Designing a minibinder against Francisella glutaredoxin

The surface this binder covers on Francisella glutaredoxin is made of helices and loops, with aromatic and other nonpolar side chains lying among charged ones. Every structure and binding effect here is a computed prediction; nothing has been measured.

The target sequence: MKIEIFTRDGCPFCDMAVDMFKQNGIEFKETVLNDPIKRQEFYDQMNQDKRIQSNVRTVPQIFIDDEHIGGFSDLSKRSNEFFK

The starting binder, 67 residues long: SDLSPEQKRLMLRAVIRFARLSVRIRYNELEAIRRGGGGDREAIRRVVIGAREDVEELSPGLAAVLQ

A model of the two together, with the target as the first chain:
């Protein structure tokens, strides 16, 4: 299972998602986007990608096996699919 | 697909923590602009972008808790 998460410092939902991966012993790749300009560029790029839900404007953004899961709330709703 | 009571409690904690951190971050950025004389238009724009993101990051978490 390949997990990628995009975050920023000062983001508690990002911390909660990372803690969930750690609690389940799951390796993940974290990309930290602290510059607001680069973060906006990331959102624009994602919103043009066919794999991605439209209207991405926030972090965290989570991918599992190249599927765009969304943010922490989206991950939480589907956690039993990935973690048990 | 509804969050459990425990999941809602955890989400609310995250919303509160995020709001507190957001205020601290934006206060520090505004303080830096004030100390620099208030004329740094690019710094002001970065604060505006960040504030918009803070509001939008809080909204889904708050909506999930209130359902």

Each step changes the parent sequence, meaning the best design so far, and is compared with it. Changes are always in the binder, and target residues are marked as such.

Q: The starting binder has no reliable pose, so its contacts are unknown. What do E57Q and P60A do in helix 2?

A: The design ranks far better and becomes the parent sequence. Q57 rests on target T58 and hydrogen-bonds to the backbone of target V59, while A60 grazes target T58. Removing proline may steady the helix, but neither change can be credited alone.

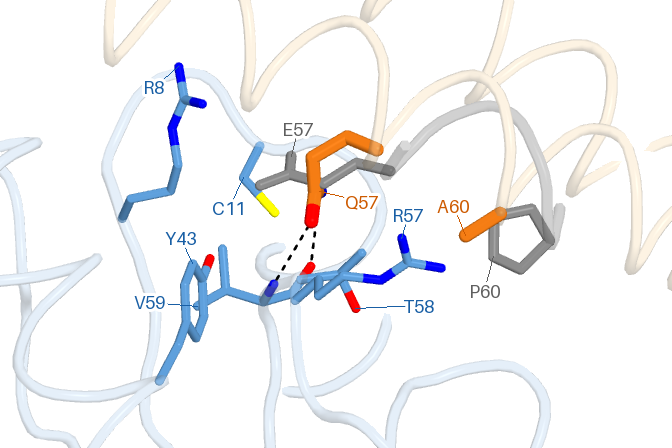
E57Q and P60A near target T58 and V59, with old side chains gray, new ones orange and target residues blue. The close-ups each come from a single predicted structure, whose polar contacts are dashed; only those that persist from model to model count as bonds in the text.

Q: E53 lies against target R39 and Y43, forming a salt bridge with the first and a hydrogen bond with the second. What about E53V?

A: This is predicted to be very harmful, and no dependable pose remains. Valine can make neither polar bond, which probably explains the loss.

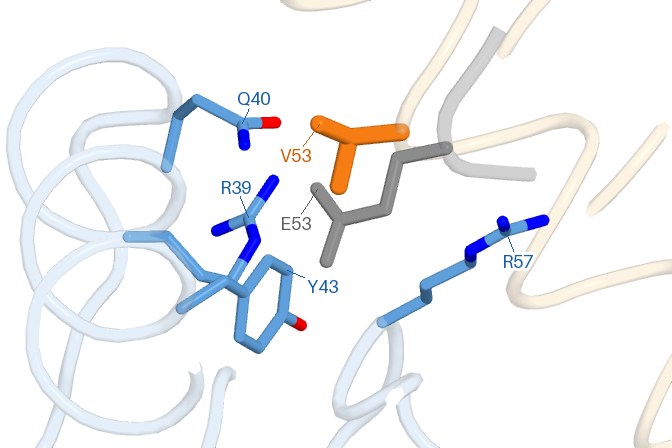
E53V with target R39 and Y43.

Q: R46 forms a salt bridge with target D35 and touches target P36 and I37; E56 pairs with target R57. How do R46L and E56L fare?

A: They rank far worse. The leucines touch target I37 and R57 respectively, but both salt bridges disappear, as do I49's contacts with target P36 and Q40. Nonpolar contact seems a poor substitute for charge pairing, though the blame cannot be divided.

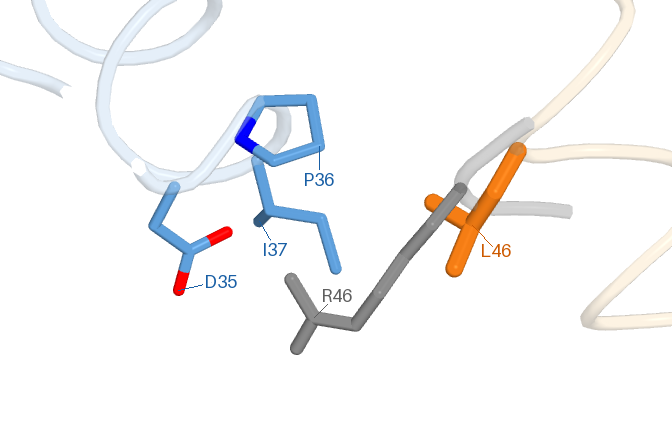
R46L with target D35, P36 and I37.

Q: In helix 1, A14 touches target F13. What follows from A14Q?

A: The design ranks worse. Q14 reaches target P12, F13 and M16, while L3 leaves target K77. A polar amide is probably ill suited to those nonpolar neighbors.

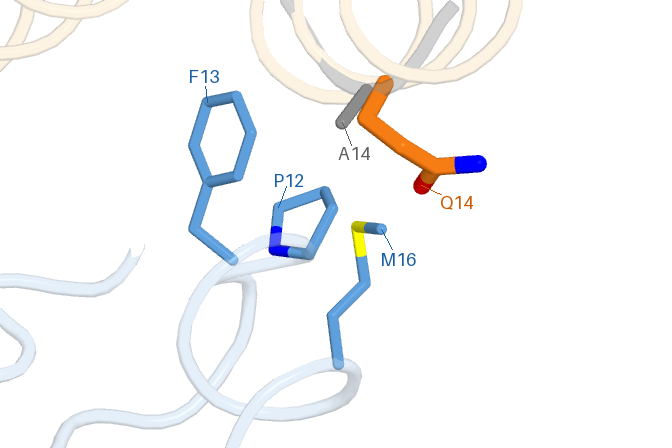
A14Q with target P12, F13 and M16.

Q: Q57 touches target T58 and bonds to the backbone of target V59. What happens with Q57S?

A: The change is predicted to be helpful and is carried forward. Serine only brushes target F13, T58 and V59, but A14 gains target M16 and F18 gains target F13. The smaller residue may let helix 1 settle more snugly.

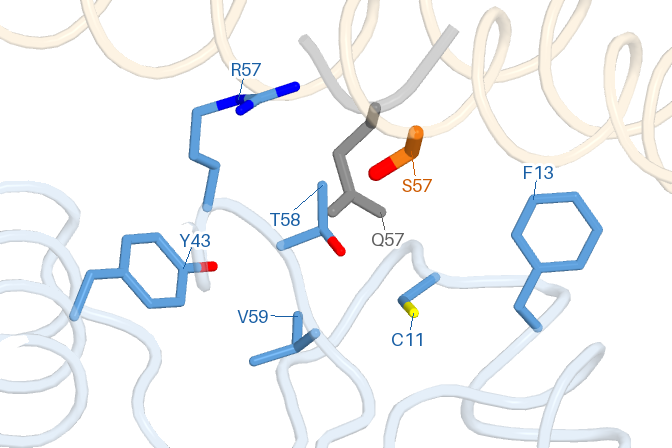
Q57S with target F13, T58 and V59.

Q: E53 still engages target R39 and Y43. What does E53D, one carbon shorter, do?

A: It ranks far worse. D53 keeps the salt bridge with target R39 but loses the packing and the hydrogen bond to target Y43. Reach evidently matters as well as charge.

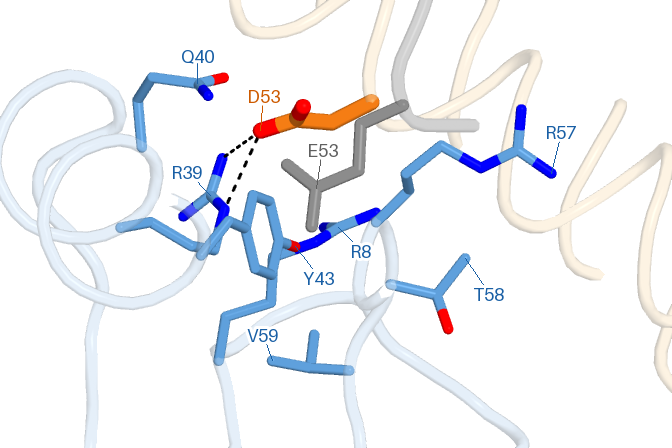
E53D with target R39 and Y43.

Q: R26 in helix 1 sits near the like-charged target R8, and E56 pairs with target R57. How do R26Y and E56Y compare?

A: Together they are predicted to be very harmful. Y26 makes no lasting contact, and Y56 leans on target R57 without a salt bridge. Losing that bridge may outweigh any relief from repulsion, although neither change is tested alone.

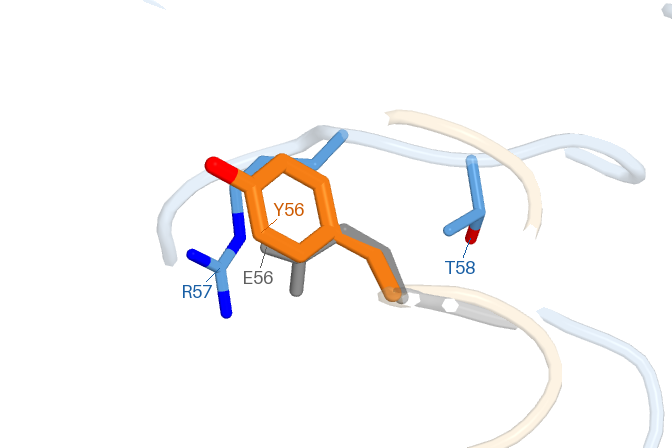
E56Y with target R57 and T58.

Q: What if E53Y puts an aromatic ring where glutamate meets target R39 and Y43?

A: The design ranks far worse and cannot be placed with confidence. Tyrosine is bulky and uncharged, so it probably cannot reproduce glutamate's fit.

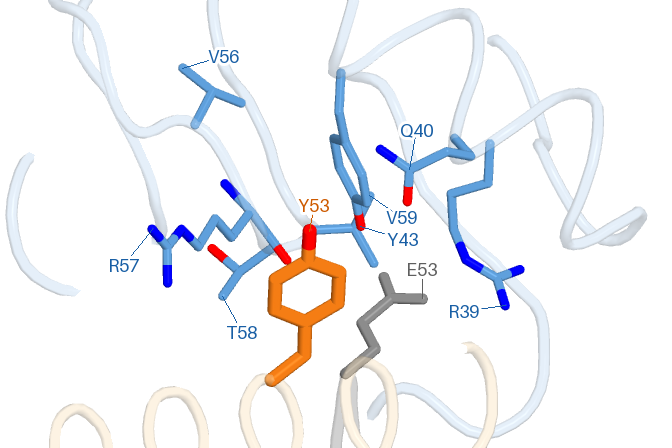
E53Y with target R39, Q40 and Y43.

Q: I49 in helix 2 sits against target P36 and Q40. What is the effect of I49Q?

A: It is predicted to be harmful. Q49 still touches target P36 and hydrogen-bonds to target Q40, but R46 loses target I37. The new bond apparently does not repay the loss of isoleucine's nonpolar packing.

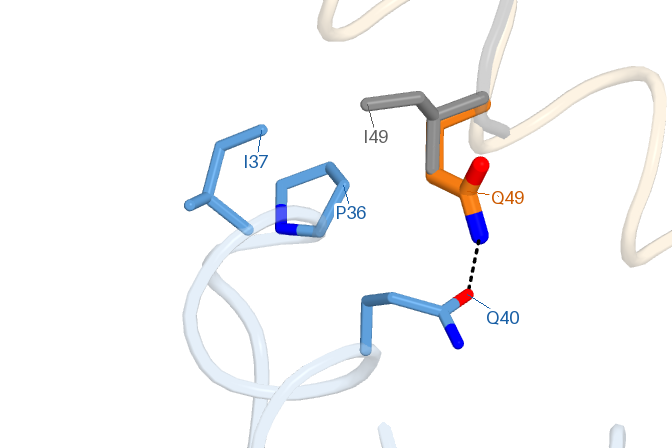
I49Q with target P36, I37 and Q40.

Q: A14 now touches target F13 and M16. What comes of A14L?

A: This ranks better and joins the parent sequence. L14 keeps both contacts and adds target F72, while Q67 gains a hydrogen bond to target K77. Leucine likely fills this greasy patch more fully than alanine, without glutamine's polarity.

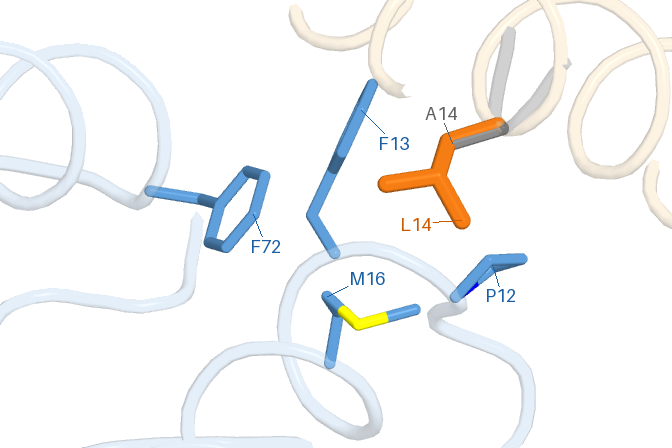
A14L with target F13, M16 and F72.

Q: R46 pairs with target D35 and lies along target P36 and I37. How does R46W fare?

A: It ranks worse. Tryptophan keeps both packing contacts but loses the salt bridge, and I49 leaves target P36. The positive charge seems to be useful here.

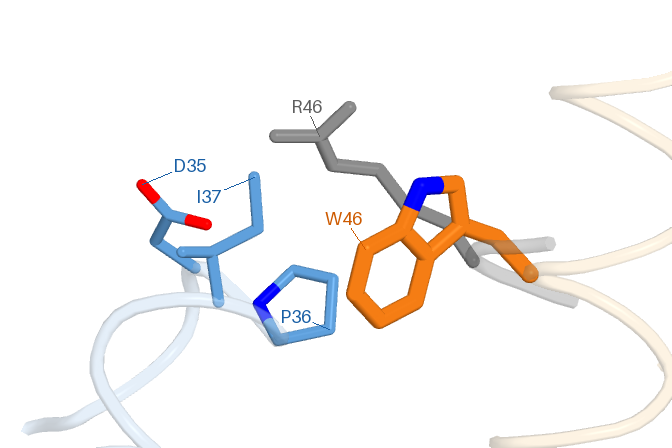
R46W with target D35, P36 and I37.

Q: In helix 1, V15 grazes target F13 and L21 covers target G10 and P12. What do V15A and L21Q bring?

A: The pair is predicted to be very harmful. A15 still grazes target F13, Q21 only skims target G10 and P12, and F18 loses target F13. Weaker nonpolar packing is a plausible cause, and either change could contribute.

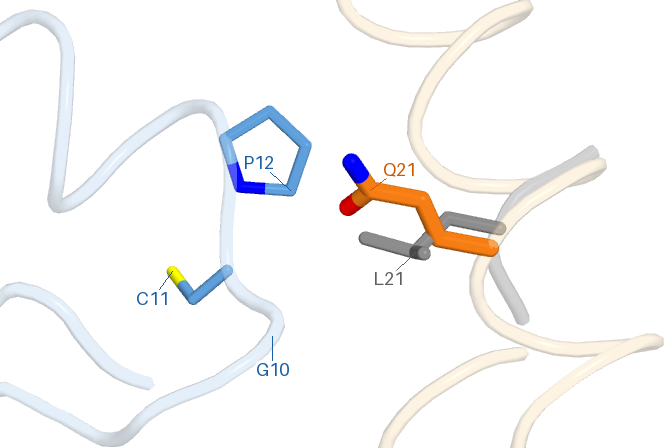
L21Q with target G10 and P12.

Q: F18 lies on target P12 and F13. What happens with the larger ring of F18W?

A: The design ranks far worse. W18 touches the same residues, but L3 loses target S76 and K77, and Q7 loses its bond to the backbone of target S76. The extra bulk may pry away the binder's N-terminal end.

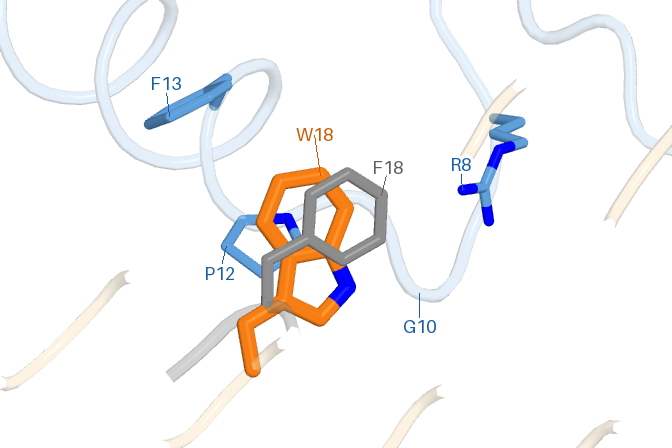
F18W with target P12 and F13.

Q: In helix 2, R45 brushes target I37 and A64 brushes target S73. What about R45F with A64E?

A: The pair is predicted to be harmless, ranking about level, and is not kept. F45 rests on target I37, while E64 touches target S73 and forms a salt bridge with target K77. Q67 loses its bond to that lysine, so gains and losses may cancel.

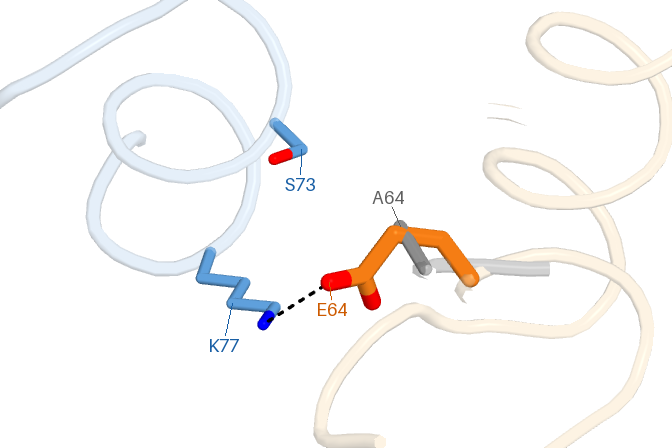
A64E with target S73 and K77.

Q: M11 contacts target F13, F72 and S73, and E53 holds target R39 and Y43. How do M11W and E53Q rank?

A: They rank far worse. W11 trades target S73 for M16, and L3 and Q7 lose their contacts. Q53 hydrogen-bonds to target R39, Q40 and the P36 backbone but has no salt bridge. Added bulk, lost charge or both could be responsible.

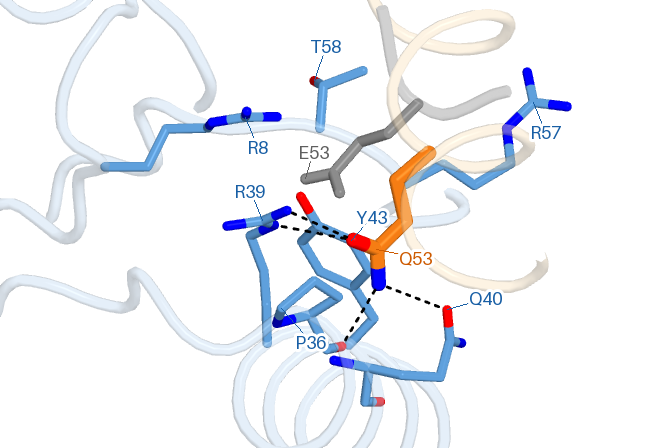
E53Q with target P36, R39, Q40 and Y43.

Q: A64 makes only glancing contact with target S73. What does A64V do?

A: It is predicted to be very harmful. V64 skims target S73 and K77, while L3 loses target K77, Q7 its backbone bond and L14 target F72. The local contacts do not explain this. Since the larger glutamate is tolerated alongside R45F, valine's branching, awkward in a helix, is a likelier cause than size.

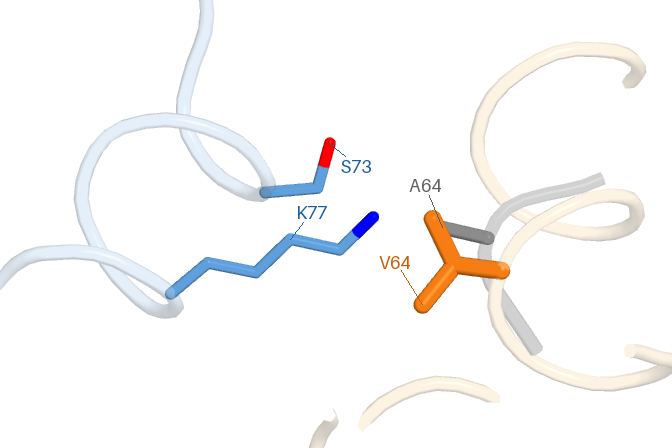
A64V with target S73 and K77.

Q: A63 in helix 2 has no consistent contact with the target. What follows from A63E?

A: The ranking is essentially unchanged, and the parent sequence stays. E63 finds no steady partner either, presumably because it lies outside the interface.

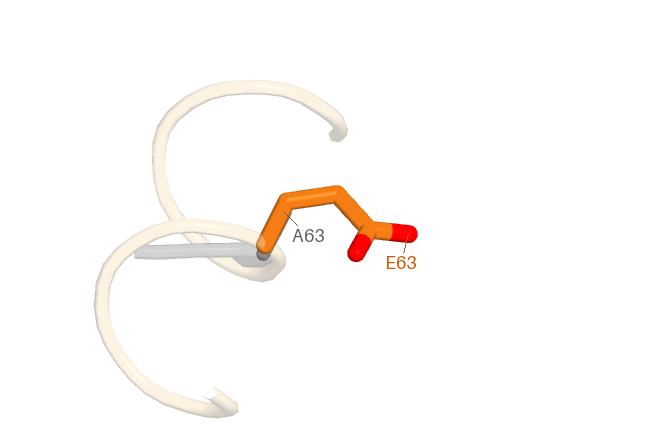
A63E, with no target residue near enough to draw.

Q: L14 sits among target F13, M16 and F72, and S57 touches target F13. What results from L14N with S57Q?

A: The design ranks worse, and the pose shifts. N14 touches target P12 and bonds to its backbone; Q57 touches target C11 and bonds to the backbone of target V59. L3 and Q7 lose their hold around target S76. Either change may contribute, as each removes a residue that ranks better in an earlier step.

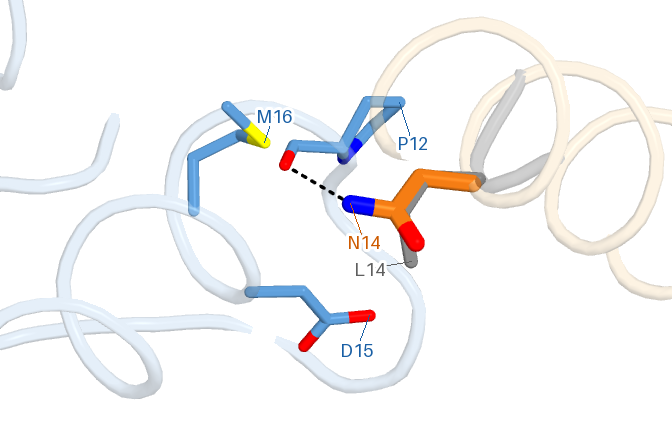
L14N near target P12, D15 and M16, with the earlier binder overlaid on the new pose.

The best design overall carries A14L, E57S and P60A. It ranks far better than the start and has a confidently predicted interface.

Its sequence: SDLSPEQKRLMLRLVIRFARLSVRIRYNELEAIRRGGGGDREAIRRVVIGAREDVESLSAGLAAVLQ

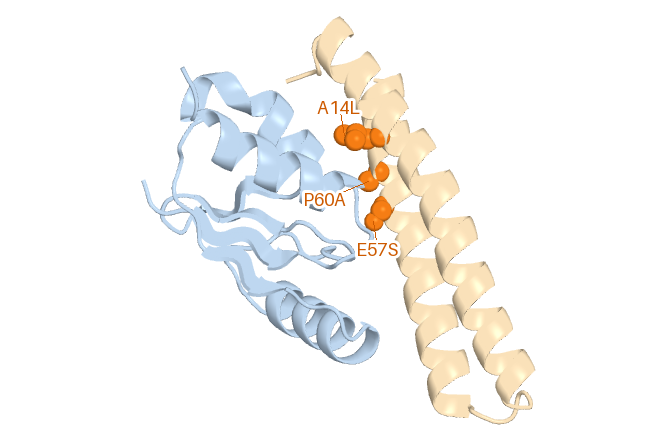
The final complex, with the target pale blue, the binder pale orange and side chains that differ from the start as orange spheres.

The predictions favor a nonpolar face on helix 1, with M11, L14, F18 and L21 covering target G10, P12, F13, M16 and F72. Leucine is preferred at binder position 14, and phenylalanine over tryptophan at 18. L3 and Q7 contact target S76, and several poorer designs lose that hold.

On helix 2, they favor glutamate at 53, with the charge and reach to engage target R39 and Y43. They also favor R46 for target D35, nonpolar I49 for target P36, and a small serine at 57. E56 pairs with target R57, though it is never changed alone, and D54 pairs with target R8 but is untested.

The modelled results argue against polar residues in the nonpolar patch, extra bulk at 18, valine at 64, and giving up salt bridges for packing. With this target, a new contact is no promise of a better rank.